A surface that sets a β-strand beside a helix poses a twofold chemical problem: a partner has to satisfy backbone hydrogen bonds while also fitting a mixture of greasy and charged side chains. Here that surface belongs to a DUF6894 domain-containing protein from Mesorhizobium, possibly a single domain of it, and the partner is a 77-residue minibinder. All structures and binding effects below are predicted by computation, and none is an experimental finding.

Target sequence: MLRFHFDLAYGGDVYHDAMGTALPDVKKAKDRAFEIVSKLVEKKCQDIACTVRDANGKRLMQITVDGDQTQIGTLPNRAR

Starting binder: MKERKKRIYDENGNLIREVTVENPLEVKFDLSDENGWVNIDSKGIVHLYEIVKSKKGIYRHHLELTFDEALEYISSQ

This is the structural model for those sequences.
């Protein structure tokens, strides 16, 4: 297990993930980031960004989302 | 996967090369640090970007994927 941090920005605010989440590997962390962003889009949040970092603070991936995300709001069914 | 085009832009934003990609899962992008990122546009299309720095210059590589293709891409890397 490795520790990953998911720093979020939406609605003009920034949310630092100080605790983080234990996940098996980087691929799982990147998958988690897409899941988080999809949920924020589903909730109609604006100005969405998600930055994935490892335990040392190294950025692994950054996702930004443009406004007017009607296509994303109709995403395929995701397993729950 | 459908055929996709990988586009390469110079540091001034000019498109200098366009390559047809038969399988986008085989294209490597380094999405770590400030050299790579993912953008989801207003139509839900996912854009992969990477800044590639070489002896010849600085270039921006770009690949466009549907959202489902992007999920498959990340899982396959």
């Amino acid at each position: 297990m490795l520790r990953f941090h998911f720093d979020l920005a939406y609605g003009g605010d920034v949310y630092h993930d100080a605790m983080g989440t234990a996940l098996p590997d980087v691929k799982k962390a990147k998958d988690r980031a897409f899941e988080i962003v999809s949920k924020l889009v589903e909730k109609k949040c604006q100005d969405i960004a998600c930055t994935v970092r490892d335990a040392n603070g190294k950025r692994l991936m950054q996702i930004t989302v443009d406004g007017d995300q009607t296509q994303i709001g109709t995403l395929p069914n995701r397993a729950r | 996967m459908k055929e996709r085009k990988k586009r390469i832009y110079d540091e001034n934003g000019n498109l200098i090369r366009e390559v047809t990609v038969e399988n986008p899962l085989e294209v490597k992008f380094d999405l770590s640090d400030e050299n790579g990122w993912v953008n989801i546009d207003s139509k839900g299309i996912v854009h992969l970007y990477e800044i590639v720095k070489s002896k010849k210059g600085i270039y921006r590589h770009h690949l466009e994927l549907t959202f489902d293709e992007a999920l498959e891409y990340i899982s396959s890397q």

At the start, the binder's third strand pairs with the target's strand through backbone hydrogen bonds from Val38 and Ile40. The binder's helix lays Phe67, Ala70, Leu71 and Ile74 against target Phe34. Each design mutates the best design so far and is compared with it, and mutations are carried forward only where stated.

Glu34→Ser + Asn39→Met is predicted to leave binding about where it is. Loop position 34 only grazes target Arg59 with either side chain. On the pairing strand, methionine gives up the asparagine's hydrogen bonds to target Thr64 and Asp66, which suggests that these are dispensable here or that their loss is offset.

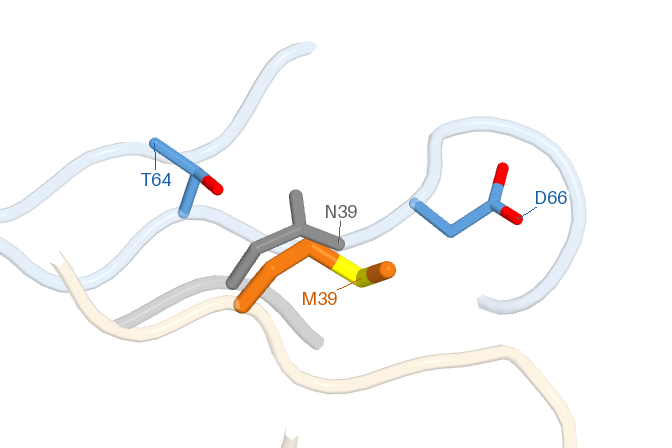
Asn39→Met beside target Thr64 and Asp66, with the old side chain in gray, the new one in orange and target residues in blue. These views use one predicted model apiece and draw its polar contacts as dashes; only those that persist from model to model count as bonds in the text.

Carrying Ser32→Tyr + Phe67→Ser, the binder is expected to attach far less firmly, and no reliable complex emerges. Ser32, in a loop, sits against target Leu60 and shares a backbone hydrogen bond with it, while Phe67 covers target Phe34 and Leu75. Crowding in the loop or lost nonpolar surface on the helix could be responsible.

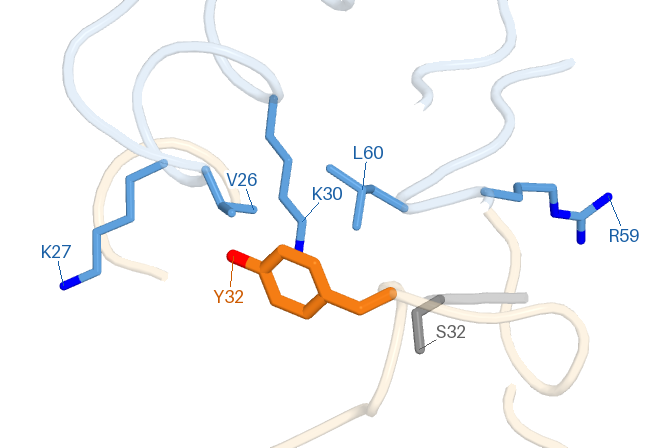
Ser32→Tyr, laid onto the earlier pose, near target Lys30, Arg59 and Leu60.

The predicted consequence of Asn39→Ser + Gly44→Leu is much weaker binding, with no dependable placement. Asn39 has already been exchanged without net harm, so suspicion leans toward Gly44. It lies on the fourth strand, just within reach of target Gln69, Gln71 and Ile72, and may have no room for a side chain.

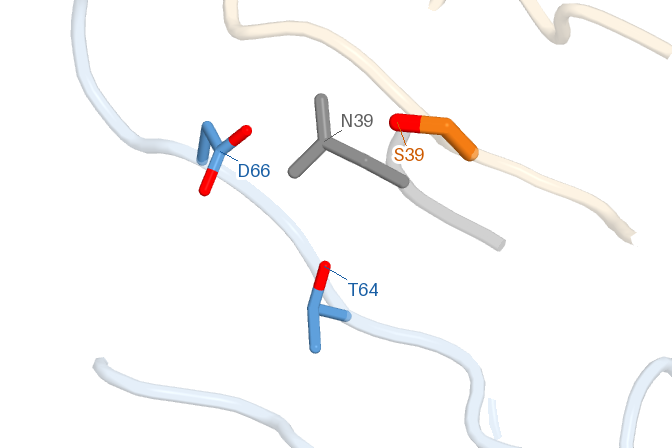
Asn39→Ser beside target Thr64 and Asp66.

Pro24→Leu + Phe67→Ile impairs modelled binding. Loop position 24 stays clear of the target. Isoleucine fails to keep the aromatic ring's contacts with target Phe34 and Leu75, and the salt bridge from binder Asp68 to target Arg78 disappears. Losing the proline could also loosen the binder's own fold.

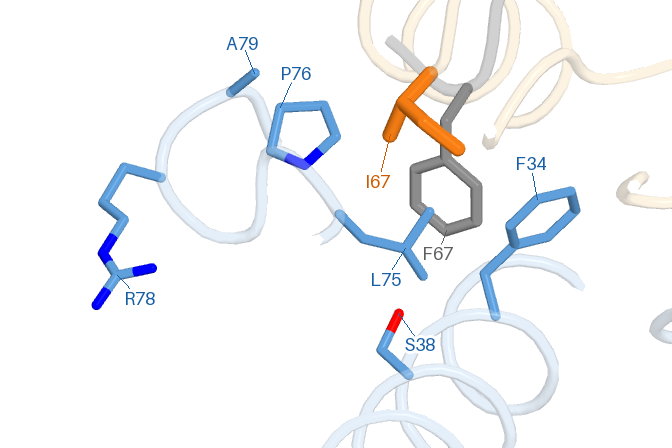
Phe67→Ile near target Phe34, Leu75 and Arg78.

With Gln77→Tyr, the binder is predicted to hold less firmly. The terminal glutamine makes a hydrogen bond involving backbone with target Lys27, whereas tyrosine merely brushes that residue. The Asp68 salt bridge goes too, and a new contact between binder Ile74 and target Asp31 apparently does not compensate.

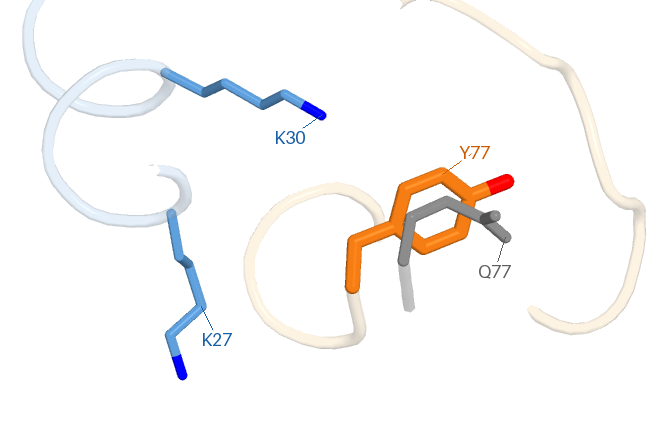
Gln77→Tyr beside target Lys27 and Lys30.

Asp41→Leu + Ser42→Asn greatly weakens computed binding and leaves the binder's position uncertain. Asp41 ends the pairing strand with a backbone hydrogen bond to target Gln69, and Ser42 skims the target loop from Asp66 to Thr70. A greasy or larger side chain may be a poor fit at this polar turn.

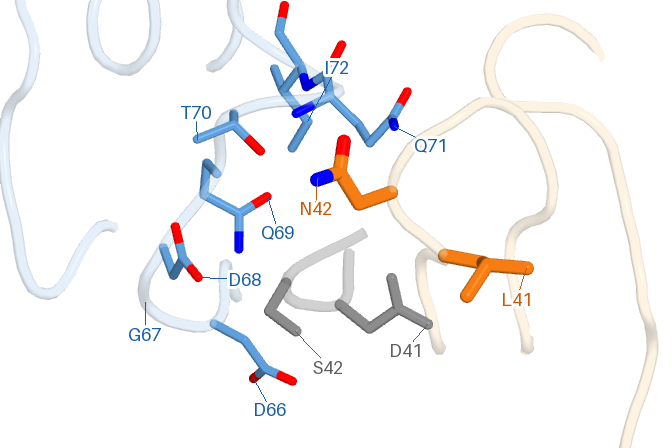
Asp41→Leu and Ser42→Asn, laid onto the earlier pose, by the target loop that includes Asp66 and Gln69.

Gly36→Ala improves predicted binding and is carried forward in the new best design so far. The backbone hydrogen bond to target Arg59 persists and the Asp68 salt bridge is lost, so the contacts do not explain the gain. Alanine is less flexible than glycine and may steady the start of the pairing strand.

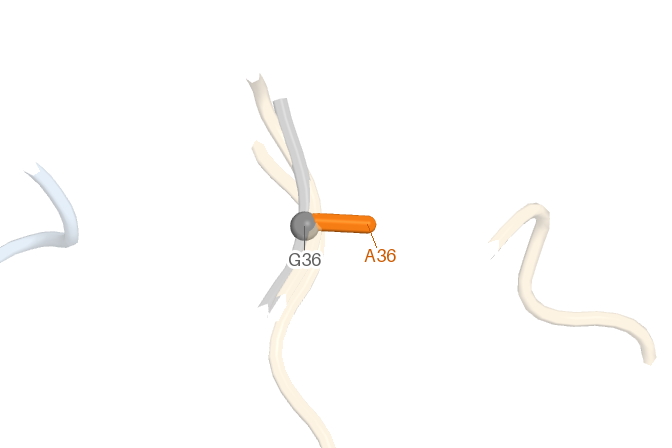
Gly36→Ala, with the old binder laid onto the new pose and no target residue close enough to draw.

Carrying Trp37→Glu, the binder is expected to attach less firmly. On the pairing strand, tryptophan lightly touches target Arg59, Gln62 and Thr64, and glutamate retains only a faint contact with Gln62. The broad ring may shelter the paired strands or support the binder's sheet in a way a flexible acid cannot.

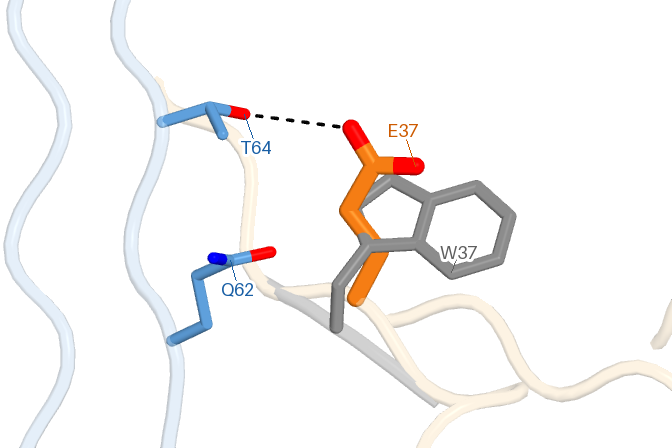
Trp37→Glu near target Gln62 and Thr64, with the old binder laid onto the new pose.

The modelled consequence of Ile58→Leu + Phe67→Lys is stronger binding, and both mutations join the best design so far. On the fifth strand, leucine reaches target Ile72, which isoleucine did not, and binder Glu11 now meets it too. Binder Trp37 gains a hydrogen bond to target Gln69. Lys67 gives up target Phe34 and only grazes Ser38. An aromatic ring at 67 is thus not essential, although neither mutation can be credited alone.

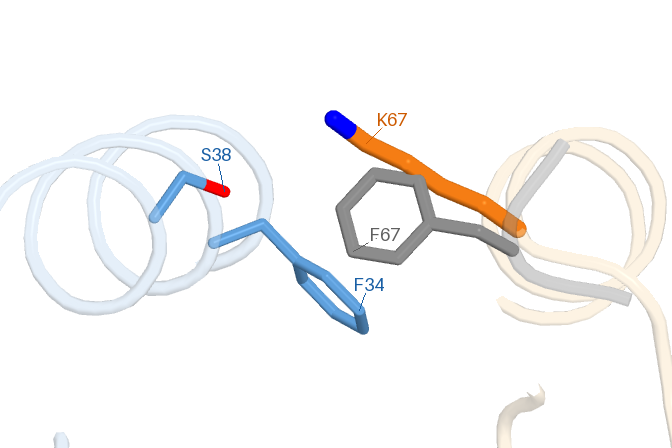
Phe67→Lys near target Phe34 and Ser38.

Arg4→Lys + Tyr9→His is predicted to improve binding, and this becomes the best design so far. Both positions lie on the first strand, without lasting target contact before or after. Binder Val46 now rests against target Phe34, hinting at an indirect adjustment of the sheet, but the cause is unclear.

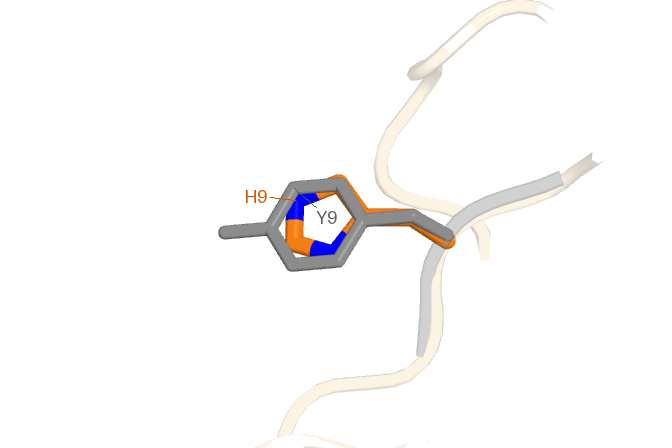
Tyr9→His, with no target residue close enough to draw.

With Glu34→Tyr + Ala36→Met, the binder is expected to attach much less firmly. Tyr34 loses the glutamate's slight contact with target Arg59. Met36 reaches target Lys30 and Met61 and pairs with the backbone of Gln62, but the binder shifts, pulling its Leu31 off target Met61 and its Ser32 off target Leu60. The long side chain may be competing for the loop's place.

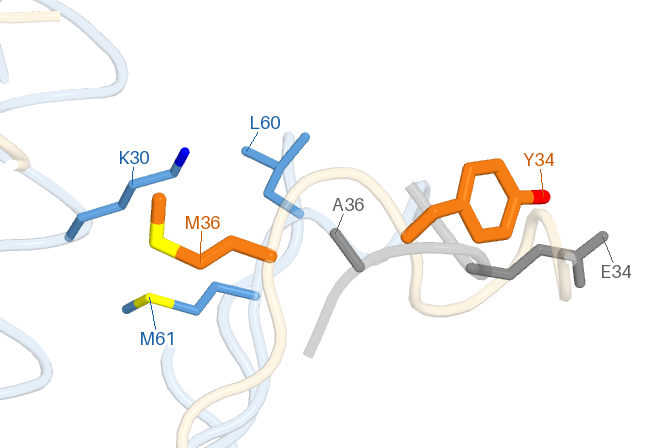
Ala36→Met and Glu34→Tyr near target Lys30, Leu60 and Met61, with the old binder laid onto the new pose.

Leu31→Thr sharply weakens predicted binding. Leucine, in the loop before the pairing strand, nestles against target Met61. Threonine still touches it and adds hydrogen bonds to target Lys30 and the backbone of Leu60. These probably cannot repay the loss of a larger nonpolar side chain, since burying a hydroxyl means stripping away its water.

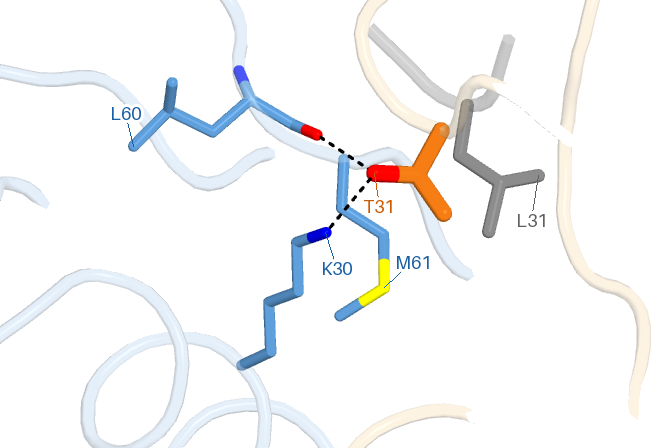
Leu31→Thr among target Lys30, Leu60 and Met61.

Trp37→Leu greatly impairs modelled binding. Leucine leans on target Gln62 and Thr64 but cannot supply the tryptophan's hydrogen bond to target Gln69. The binder shifts, and its Val38, Asn39 and Ser42 lose hydrogen bonds to target Thr64 or Asp66. Since both an acid and an aliphatic residue fare worse, the indole itself seems to matter.

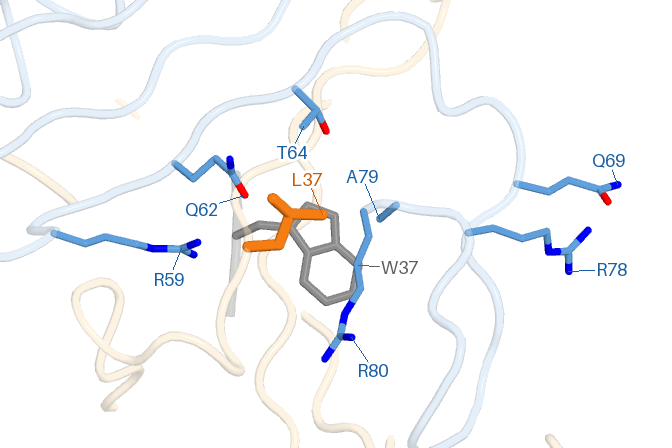
Trp37→Leu near target Gln62, Thr64 and Gln69.

Carrying Ser32→Met + Val38→Leu, the binder is predicted to hold less firmly. Met32 touches target Lys58 and Leu60 but loses the backbone hydrogen bond. Leu38 keeps the strand pairing and target Met61, yet lets go of target Phe34 and Ile63. Valine's compact, β-branched shape may suit this spot better, though either mutation could be the cause.

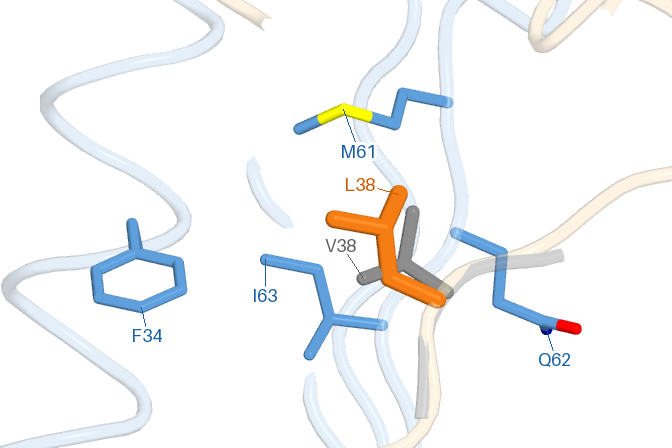
Val38→Leu near target Phe34, Met61 and Ile63.

The computed consequence of Ser32→Trp + Ser42→His is far weaker binding, without a credible complex. The serines make backbone hydrogen bonds at opposite ends of the pairing strand, to target Leu60 and Asp66 respectively. Every design that enlarges either one fares worse, which suggests tight spaces, but each includes a second mutation.

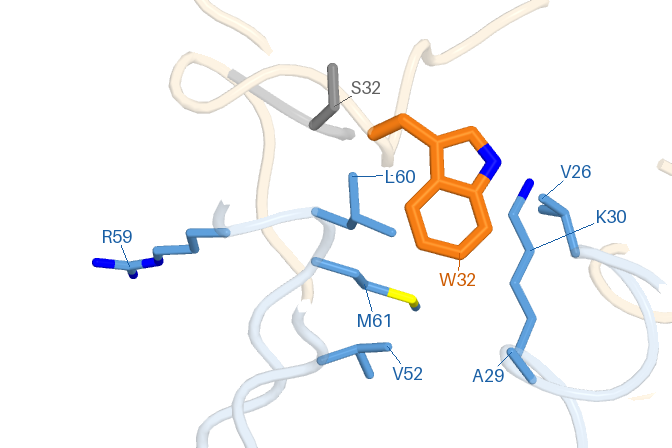
Ser32→Trp near target Lys30, Arg59, Leu60 and Met61.

Leu31→Val + Arg60→Met severely impairs predicted binding, and the placement becomes unreliable. Valine shortens the side chain that meets target Met61, echoing the threonine design. On the fifth strand, Arg60 lies against target Ile72 and hydrogen-bonds to the backbone of Gln69, a polar role that methionine cannot fill.

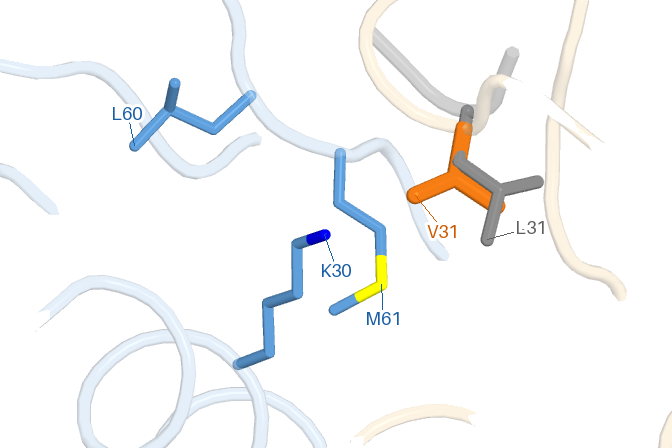
Leu31→Val near target Lys30, Leu60 and Met61.

With Ile51→Val + Arg60→Lys, the binder is expected to attach far less firmly. Val51, on the fourth strand, still touches target Ile72. Lys60 keeps the hydrogen bond to target Gln69 but loses Ile72. Both mutations are conservative, so the large effect may reflect a need for close enclosure of that isoleucine.

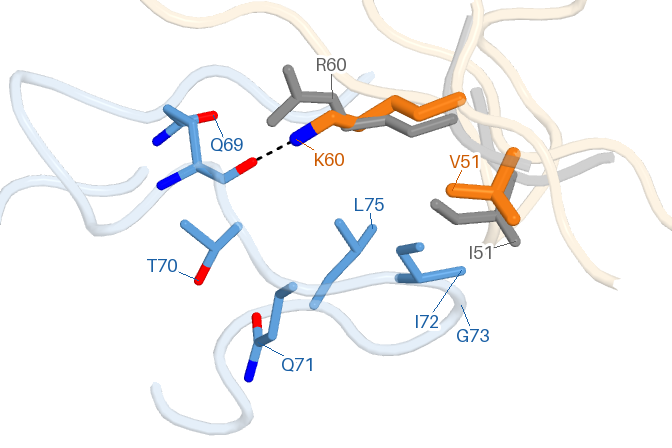
Arg60→Lys and Ile51→Val near target Gln69 and Ile72.

Glu11→Met + Leu58→Pro weakens modelled binding. Methionine keeps the loop's contact with target Ile72, but Pro58 loses its own, as does binder Ile51. Proline has no backbone NH and may distort the strand that presents these neighbours.

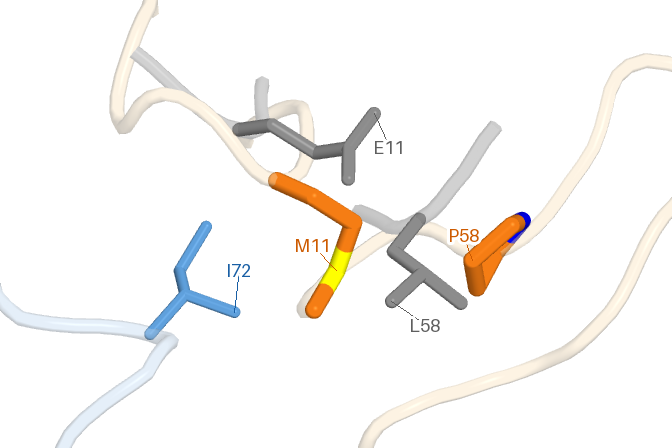
Glu11→Met and Leu58→Pro around target Ile72.

Glu34→Ala + Tyr49→Arg is predicted to impair binding greatly, with no trustworthy arrangement of the pair. Glu34 only grazes target Arg59 and was replaced by serine without net harm. The likelier cause is the loss of Tyr49, whose ring on the fourth strand rests against target Gln69.

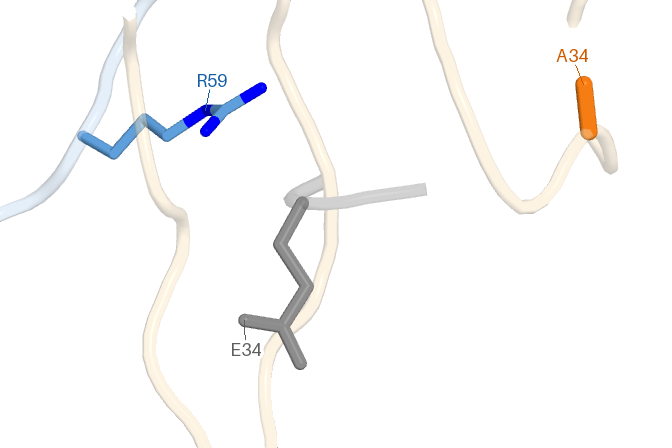
Glu34→Ala, laid onto the earlier pose, near target Arg59.

The best design overall carries Arg4→Lys + Tyr9→His + Gly36→Ala + Ile58→Leu + Phe67→Lys. It is predicted to bind far better than the starting binder, with a confidently modelled interface.

Final binder: MKEKKKRIHDENGNLIREVTVENPLEVKFDLSDENAWVNIDSKGIVHLYEIVKSKKGLYRHHLELTKDEALEYISSQ

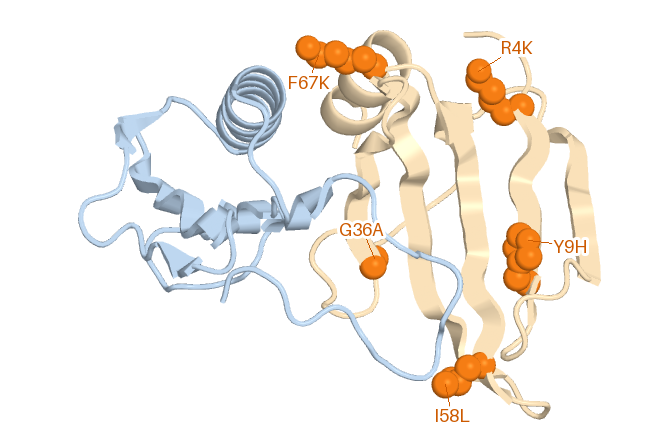
The whole final complex, with the target in pale blue, the binder in pale orange and side chains that differ from the start as orange spheres.

The predictions favor a binder whose strand pairs with target Gln62 through Asp66, with alanine at 36, tryptophan at 37 and β-branched nonpolar residues at 38 and 40. Binder Val38, Ile40, Val46, Leu71 and Ile74 cover target Phe34, and a full-sized leucine at 31 suits target Met61. Around target Ile72, the favored set is binder Ile51, Leu58 and Arg60, with Tyr49 and Arg60 also engaging target Gln69.

They disfavor a small polar residue at 31, glutamate or leucine at 37, and tyrosine at 77. On the less certain evidence of paired mutations, they also argue against bulk at 32, 36, 42 or 44, trimming the side chains around target Ile72, and proline at 58. Extra hydrogen bonds do not make up for a poorer nonpolar fit at position 31, and the salt bridge to target Arg78 appears dispensable.